# Fitting a minibinder to a helical face of YhbS

How do you hold on to a protein surface where small nonpolar side chains are scattered among polar and charged ones? A binder has to cover the nonpolar atoms while giving any polar group it buries a replacement for the water it loses. That is the problem on a largely helical face of YhbS, a predicted N-acetyltransferase from Pontibacter. Our binder is a helical miniprotein of 65 residues.

The target, possibly one domain of the full protein: MNITVRNAAPIDANAICSLSKQLGYEATVSETAARLKVLADSKTDAVFVAVSDDLVVGWVHAFYATRLESAAFVEIGGLVVDANIRGAGTGKLLVQNAIAWAQTHNVRNVRVRTNTLRLETHQFYQKIGFTQTKEQKVYDRRV

The starting binder: SSSDEELEELVEEIAEELGESGLMTEEEVKAIWEEIKKKYDGEEAFEAFLDRVEEIMEERAAEKQ

Computed backbone of the complex, before any changes:
Amino acid sequence: MNITVRNAAPIDANAICSLSKQLGYEATVSETAARLKVLADSKTDAVFVAVSDDLVVGWVHAFYATRLESAAFVEIGGLVVDANIRGAGTGKLLVQNAIAWAQTHNVRNVRVRTNTLRLETHQFYQKIGFTQTKEQKVYDRRV
Amino acid sequence: SSSDEELEELVEEIAEELGESGLMTEEEVKAIWEEIKKKYDGEEAFEAFLDRVEEIMEERAAEKQ
């Protein structure tokens, strides 16, 4: 199996939207395309797609995070791989591209946040070199 | 959902990017959008547009073999 990685573009919106729905994300194709346009114009975001046989089979979103109290880091904001792809290393390849992007910004700290109940996701990140450091509660307020 | 204005902006961006790639002209891409809008509205039109553009790109990429 030959998998390549490239920058995502708004033309990828159908495929990205379909992949995202596999994990329960709800966005329309046009909302996805609009978000891709915004992210492509951003100097602090990168979105990559994994392609196999001309089909988009996964995506990763990474962003540069500035903090007042600590050094900047890059966060993986989302990672989706087609449920029908098994054992191909697609997720690792996408994360490797996000890490390479972080290195071009002279950032060595790459972070991911994931639901504590998703054991397979934790095992994946640990296997590819991430270490759990903390757990957090997230609070929202609509204004 | 996106407004009609937002969809037009997305189509313009896609047309510009594909025009730079050389596989389709900007005018071709916009013409496809106008034809699609005769049959579809809103989100459905945008989905059909992306499908049609991708189909043409794949056909032309294969022809350069």
């Amino acid at each position: 199996m030959n998998i390549t990685v490239r920058n995502a573009a708004p033309i990828d919106a159908n495929a990205i939207c379909s992949l995202s729905k596999q994990l329960g994300y709800e966005a329309t194709v046009s909302e996805t395309a609009a978000r891709l346009k915004v992210l492509a114009d951003s100097k602090t975001d990168a979105v990559f797609v994994a392609v196999s046989d001309d089909l988009v089979v996964g995506w990763v979103h990474a962003f540069y995070a500035t903090r007042l109290e600590s050094a900047a880091f890059v966060e993986i904001g989302g990672l989706v791989v087609d449920a029908n792809i098994r054992g191909a290393g697609t997720g690792k390849l996408l994360v490797q591209n996000a890490i390479a992007w972080a290195q071009t910004h002279n950032v060595r700290n790459v972070r991911v946040r994931t639901n504590t109940l998703r054991l397979e996701t934790h095992q994946f990140y640990q296997k590819i070199g991430f270490t759990q450091t903390k757990e957090q509660k997230v609070y929202d307020r609509r204004v | 959902s996106s407004s009609d204005e937002e969809l037009e902006e997305l189509v313009e961006e896609i047309a510009e990017e594909l025009g730079e790639s050389g596989l389709m002209t900007e005018e071709e891409v916009k013409a496809i959008w106008e034809e699609i809008k005769k049959k579809y509205d809103g989100e459905e039109a945008f989905e059909a547009f992306l499908d049609r553009v991708e189909e043409i790109m794949e056909e032309r990429a294969a022809e350069k073999q």

Every structure and binding effect here is a model prediction, and none is an experimental finding. Each variant is built on the best design so far, the current lead, and judged against it. We begin with a lead that the model cannot place reliably on the target.

## F46W

We enlarge Phe46, in the binder's third helix, to tryptophan. Without a reliable pose, we cannot say what the phenylalanine touches. Carrying F46W, the modelled complex appears less stable than the current lead. The placement stays uncertain, so no contact explains the drop.

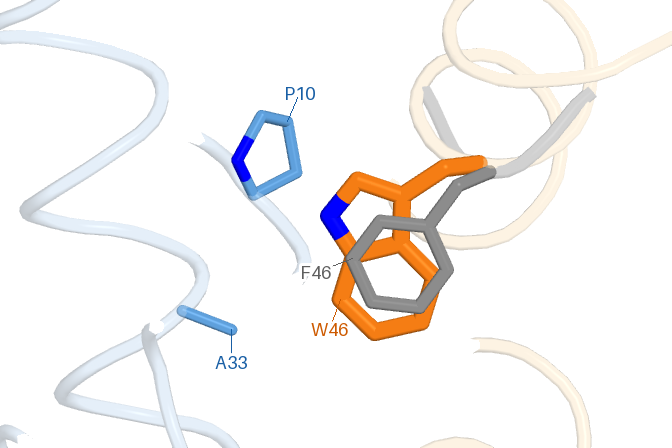
F46W near target Pro10 and Ala33, with the old binder laid onto the new pose; in close-ups the old side chain is gray, the new one orange and the target blue. These views use one predicted model apiece and draw its polar contacts as dashes; the discussion ignores those that don't recur across predictions.

## L10I + E43I + E47N

Binder Leu10, in the first helix, becomes isoleucine, while Glu43 and Glu47, in the third, lose their charges. None has a known partner. According to the prediction, this variant binds worse than the current lead. Isoleucine and asparagine suit helices less well than the residues they replace, which may contribute, but there is no defined interface to inspect.

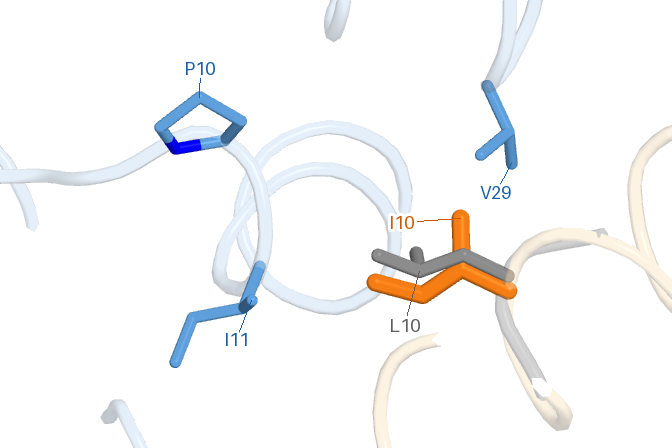
L10I with target Pro10, Ile11 and Val29, the old binder overlaid on the new pose.

## S1E + L10D

Here acids replace the binder's terminal Ser1 and its Leu10, both without assigned contacts. Against the target, S1E + L10D makes for a worse predicted binder. The pose is still unresolved. Aspartate is a poor helix former and costly to bury, though we cannot separate its effect from that of Glu1.

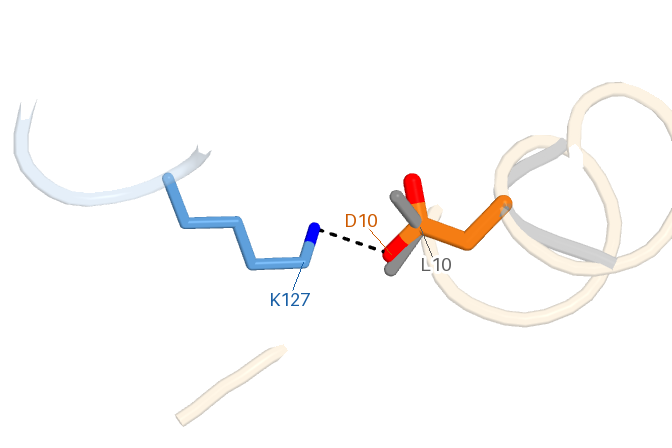
L10D with target Lys127, the old binder overlaid on the new pose.

## L10Q + L50F

Binder Leu10 turns polar, and Leu50, in the third helix, turns aromatic. Neither leucine has an established contact. The predicted binding call is about unchanged from the current lead, which we keep. A tie between two poorly placed designs says little about what either position tolerates.

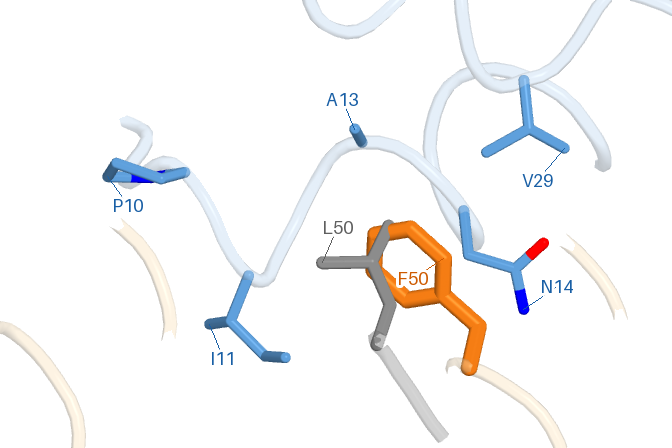
L50F with target Pro10, Ile11, Ala13, Asn14 and Val29.

## S2T + E43I

Now binder Ser2 gains a methyl group and Glu43 becomes hydrophobic, again with their original partners unknown. With S2T + E43I installed, the design is expected to be an inferior binder. No dependable pose emerges. Both variants containing Ile43 fall behind, but neither tests it alone.

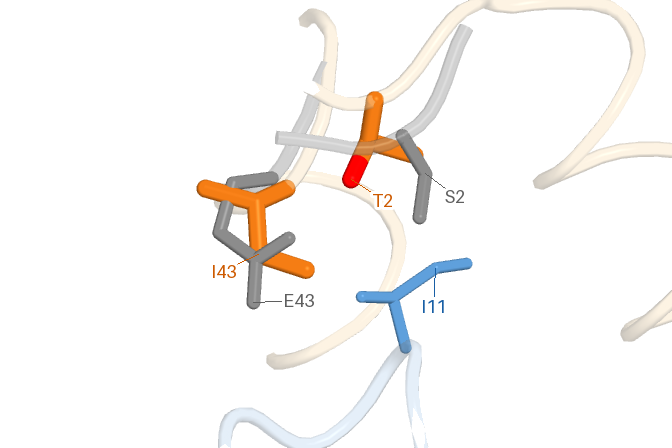
E43I and S2T with target Ile11, the old binder overlaid on the new pose.

## E17Q + E43K + E47R

These mutations neutralize binder Glu17 and reverse the charges of Glu43 and Glu47, none of which we can yet position against the target. Our model suggests that the combination hinders recognition. It is a sizeable shift toward positive charge, but with the docking uncertain we cannot point to a particular repulsion.

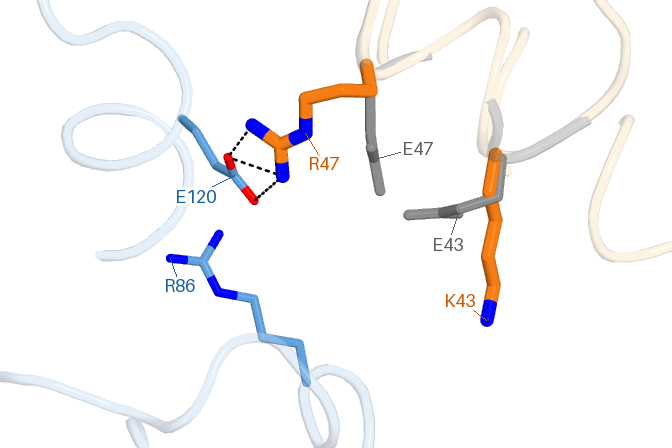
E43K and E47R with target Arg86 and Glu120, the old binder overlaid on the new pose.

## E16K + E43D

Binder Glu16 becomes lysine, and Glu43 shortens by one carbon while staying acidic. Their earlier contacts are undefined. Carrying this pair, the modelled complex appears about as stable as the current lead, and the lead stays. This hints that keeping an acid at 43 is tolerated, though the pose remains too doubtful to say why.

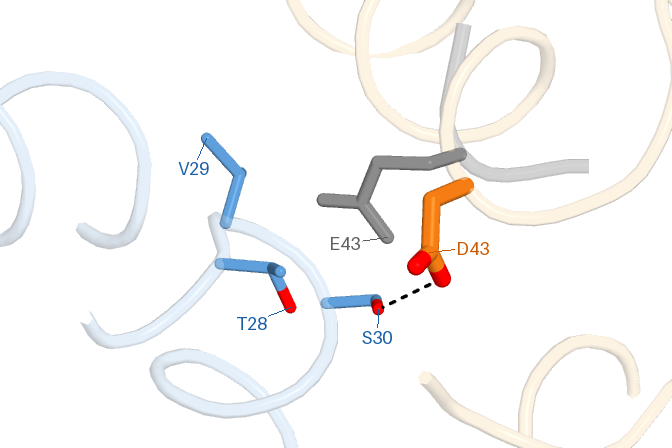
E43D with target Thr28, Val29 and Ser30.

## L7F + E17K + F46Q

The binder gains a ring at Leu7, loses one at Phe46 and reverses charge at Glu17, all without known contacts beforehand. According to the prediction, this variant binds worse than the current lead. Losing the hydrophobic bulk of Phe46 could matter, but the unsettled structure offers no way to check.

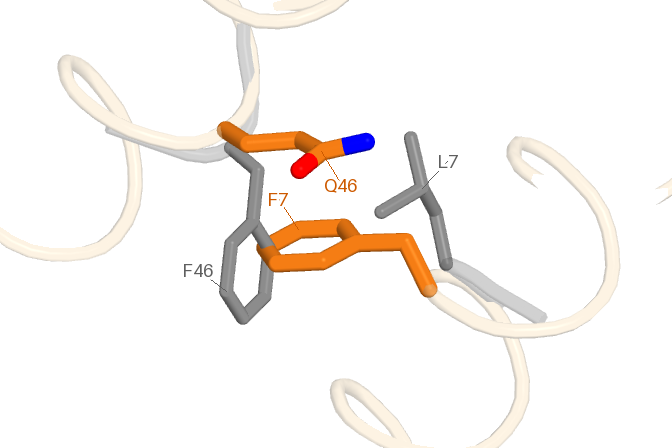
F46Q and L7F, the old binder overlaid on the new pose, with no target residue close enough to draw.

## E43Y

This time binder Glu43, still without an identified partner, changes alone, to tyrosine. Against the target, E43Y makes for a worse predicted binder. We get no trustworthy contacts, but we do learn that a neutral aromatic is a poorer choice here than the acid.

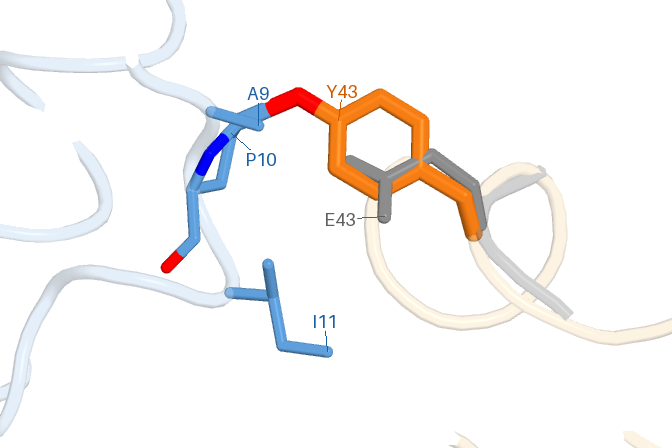
E43Y with target Ala9, Pro10 and Ile11, the old binder overlaid on the new pose.

## E13Y

The same substitution now goes to binder Glu13, in the first helix, whose contacts are equally unknown. The predicted binding call is greatly improved, and E13Y becomes the current lead.

We now have a well-defined pose. Tyr13 lies against target Pro10 and Lys37 and hydrogen bonds to target Asp41. The fit makes chemical sense: an aromatic ring can cover proline and the hydrocarbon stem of lysine, while the hydroxyl donates to a carboxylate. Glutamate offers much less nonpolar surface and would probably repel Asp41.

The rest of the interface also comes into view, with the binder's first and third helices facing the target. Binder Glu43 hydrogen bonds to the backbone of target Val29 and Ser30, which may explain the earlier preference for an acid there.

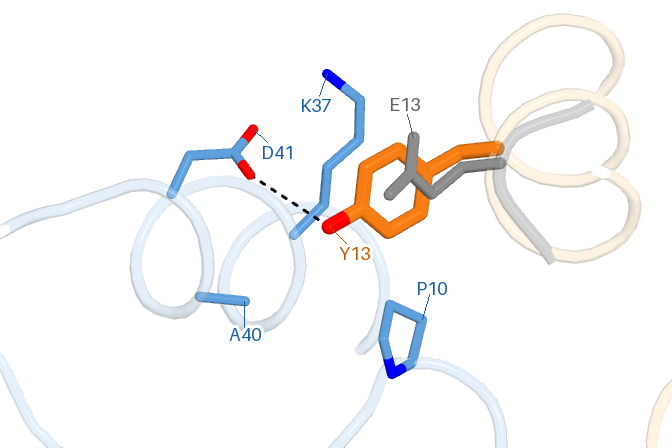
E13Y with target Pro10, Lys37, Ala40 and Asp41.

## E54N + A61R

Binder Glu54 and Ala61 sit farther along the third helix, and neither touches the target consistently. With E54N + A61R installed, the design is expected to be a superior binder, and we carry both mutations forward.

Binder Asn54 hydrogen bonds to the backbone of target Ile11, and Arg61 forms a salt bridge with Asp54 in a target loop. Either could account for the gain, since both extend the interface with complementary polar groups. Binder Glu58 now also rests against target Asp54, putting like charges close together.

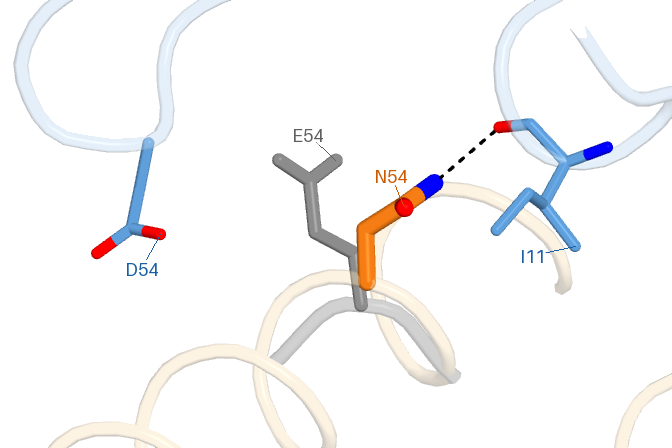
E54N with target Ile11 and Asp54.

## K30H

Binder Lys30, in the second helix, has no steady contact with the target, and we replace it with histidine. Our model suggests that K30H has essentially no effect on recognition, so it is not kept. The histidine makes no steady contact either, as we might expect away from the interface.

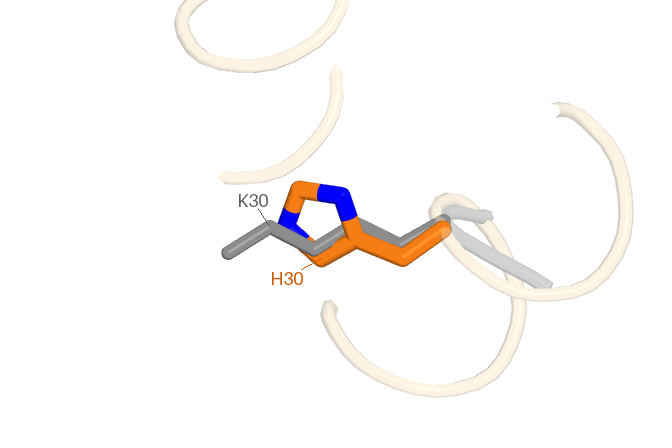
K30H, with no target residue close enough to draw.

## S2K + L10Y + L18Y

Binder Ser2 hydrogen bonds to target Ser30, Leu10 nestles against target Ser30, Ala33 and Ala34, and Leu18 meets target Ile11. The serine becomes lysine and both leucines become tyrosine. Carrying these mutations, the modelled complex appears far less stable than the current lead.

The defined pose is lost. Small target side chains let a helix approach closely, so a tyrosine at 10 may simply have no room. The other two mutations also disturb existing contacts and could share the blame.

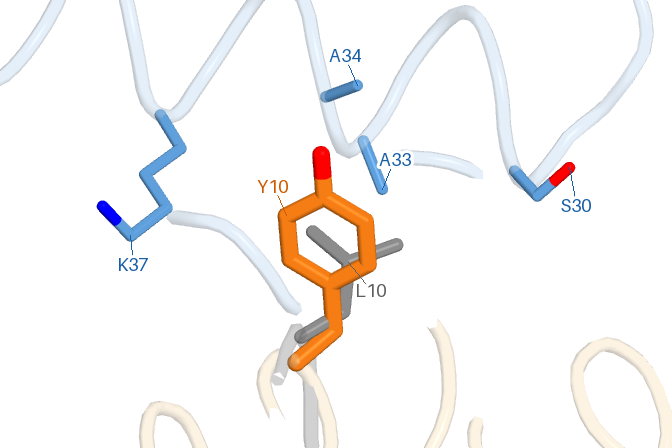
L10Y with target Ser30, Ala33, Ala34 and Lys37.

## L7F + E17D + E43K

Binder Leu7 only grazes target Ser30, and Glu17 has no steady partner. Glu43 hydrogen bonds to the backbone of target Val29 and Ser30 and to the serine side chain, which it also leans against. According to the prediction, L7F + E17D + E43K binds far worse than the current lead.

Again the model cannot place the binder. Glu43 appears to cap the start of a target helix, where exposed backbone NH groups need an acceptor, and lysine cannot play that role. E43K is therefore the leading suspect, although it is not isolated.

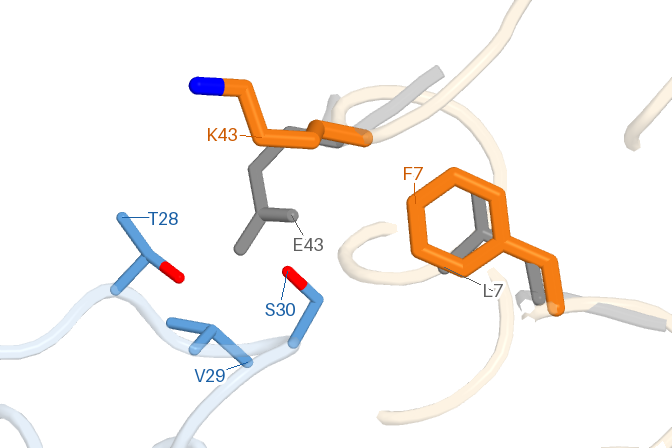
E43K and L7F with target Thr28, Val29 and Ser30.

## L7A + E47K + R61Y

Here we trim binder Leu7, at the fringe by target Ser30, and replace Arg61, the partner of target Asp54. We also reverse the charge of Glu47, which touches target Val29 and hydrogen bonds through its backbone to target Asn14. Against the target, this combination makes for a worse predicted binder.

Lys47 preserves those contacts, plausibly because they need only a backbone and a hydrocarbon stem. Ala7 and Tyr61 make no steady contact. The missing salt bridge is the likeliest cost, even though binder Glu58 no longer sits close to the charge of target Asp54.

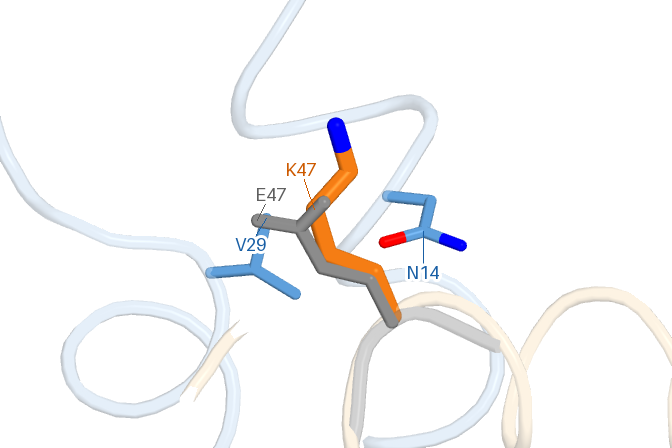
E47K with target Asn14 and Val29.

## L7M

Binder Leu7, with its glancing contact to target Ser30, now changes alone to methionine. The predicted binding call is about unchanged, and we keep the current lead. Met7 brushes the same serine. Binder Leu10 picks up target Lys37 and Glu43 picks up target Thr28, with no evident benefit. Position 7 seems too peripheral for such a mild swap to matter.

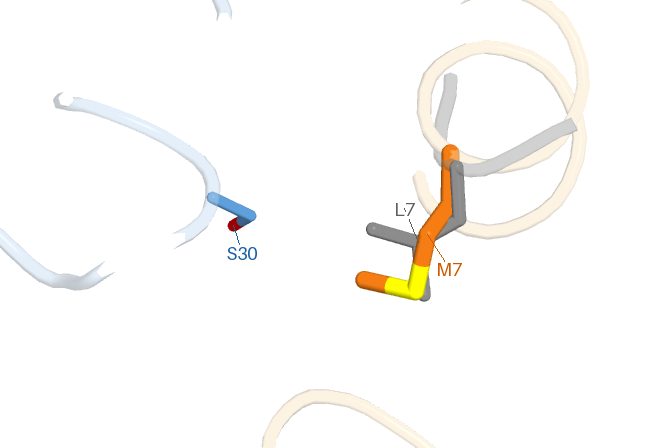
L7M with target Ser30.

## S2V + Y13N

Valine replaces binder Ser2, which hydrogen bonds to target Ser30. Asparagine replaces Tyr13, which spans target Pro10, Lys37 and Asp41. With S2V + Y13N installed, the design is expected to be a far inferior binder.

Asn13 still touches Lys37 but no longer engages Pro10 or Asp41, while Val2 rests on target Ser30 and Glu31. The binder seems to shift: its Leu10 trades target Ser30 for Lys37, and Leu18 leaves target Ile11. Its Glu43 loses the bond to the Ser30 backbone and approaches the like-charged target Glu31. A new backbone hydrogen bond from binder Ser1 to Glu31 does not rescue it. Given the effect of E13Y alone, losing the tyrosine is probably the main cause.

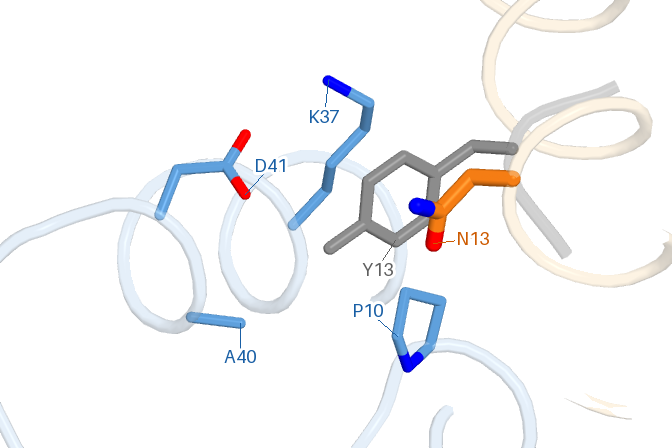
Y13N with target Pro10, Lys37, Ala40 and Asp41.

## D51K + V53A + E58K

In the binder's third helix, Asp51 hydrogen bonds to target Asn14, Val53 has no steady contact, and Glu58 presses against the like-charged target Asp54. Our model suggests that D51K + V53A + E58K enhances recognition, and this variant becomes the current lead.

Lys58 keeps the contact with target Asp54 without the repulsion, though no salt bridge is seen. Lys51 gives up the hydrogen bond and only skims Asn14. Ala53 lightly touches target Ile11, and binder Leu50 and Asn54 now pack against that isoleucine too. Relief of charge repulsion and a closer fit may both contribute, and we cannot divide the credit.

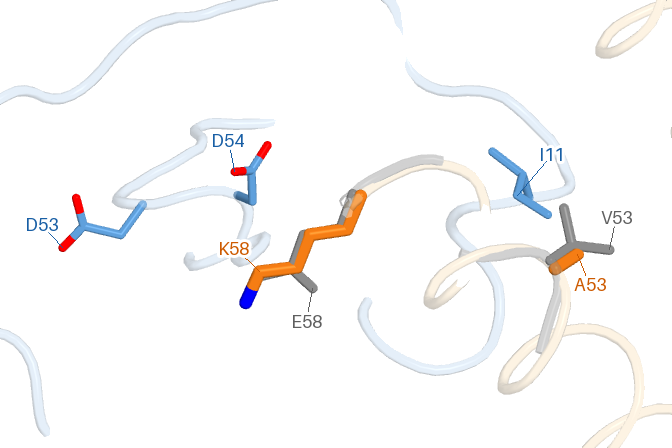
E58K and V53A with target Ile11, Asp53 and Asp54.

## L50F

Binder Leu50 sits against target Ile11, Ala13 and Asn14, and we enlarge it to phenylalanine. Carrying L50F, the modelled complex appears far less stable than the current lead.

The ring keeps those neighbours and adds target Pro10 and Val29. However, the hydrogen bonds from binder Glu47 and Asn54 disappear, as does the contact of Lys58 with target Asp54. The larger side chain probably props the helix away from the surface. When L50F appears with L10Q in the starting design, there is no settled interface to disrupt, which may explain that tie.

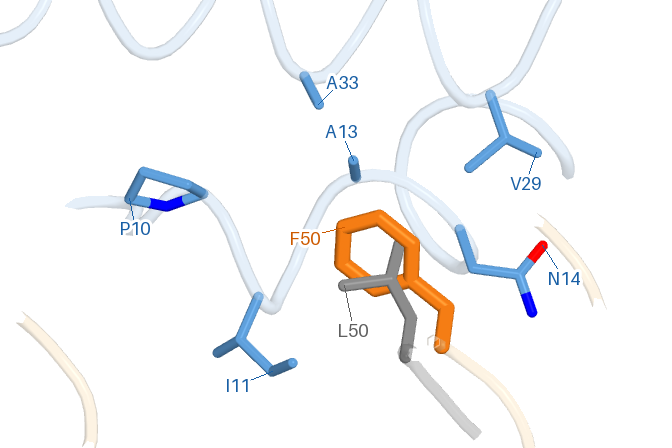
L50F with target Pro10, Ile11, Ala13, Asn14, Val29 and Ala33.

## What this target wants from a binder

The best design overall carries E13Y + D51K + V53A + E54N + E58K + A61R. It has a confidently modelled interface and is predicted to bind far better than the start.

Its sequence: SSSDEELEELVEYIAEELGESGLMTEEEVKAIWEEIKKKYDGEEAFEAFLKRANEIMKERRAEKQ

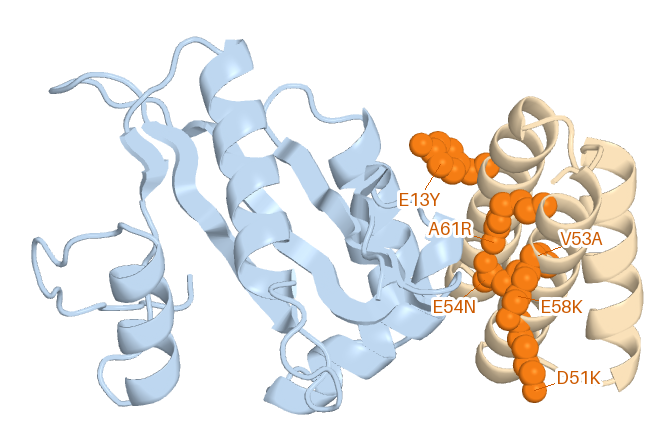
The whole final complex, with the target pale blue, the binder pale orange and the side chains that differ from the start as orange spheres.

The predictions most clearly favor tyrosine at binder position 13, with a ring to cover target Pro10 and Lys37 and a donor to reach Asp41. Nearby, they favor leucine-sized side chains at 10, against target Ser30, Ala33 and Ala34, and at 50, against target Ile11, Ala13 and Asn14. Binder Ile14, Leu18 and Phe46 complete the nonpolar surface, meeting target Pro10, Ile11 and the patch of Val29, Ser30 and Ala33, respectively.

Around that core, the predictions favor an acid at binder position 43 for the backbone of target Val29 and Ser30, and asparagine at 54 for the backbone of target Ile11. Binder position 47 contributes through its backbone and stem. Positive side chains at 58 and 61 suit target Asp54, though they and the asparagine are tested only in combinations.

The predictions argue against removing the tyrosine or the acid at 43, against facing target Asp54 with another acid, and against aromatic bulk at 50 and probably at 10. In these models, a side chain that touches more of the target can still be a poor trade if it costs the hydrogen bonds around it.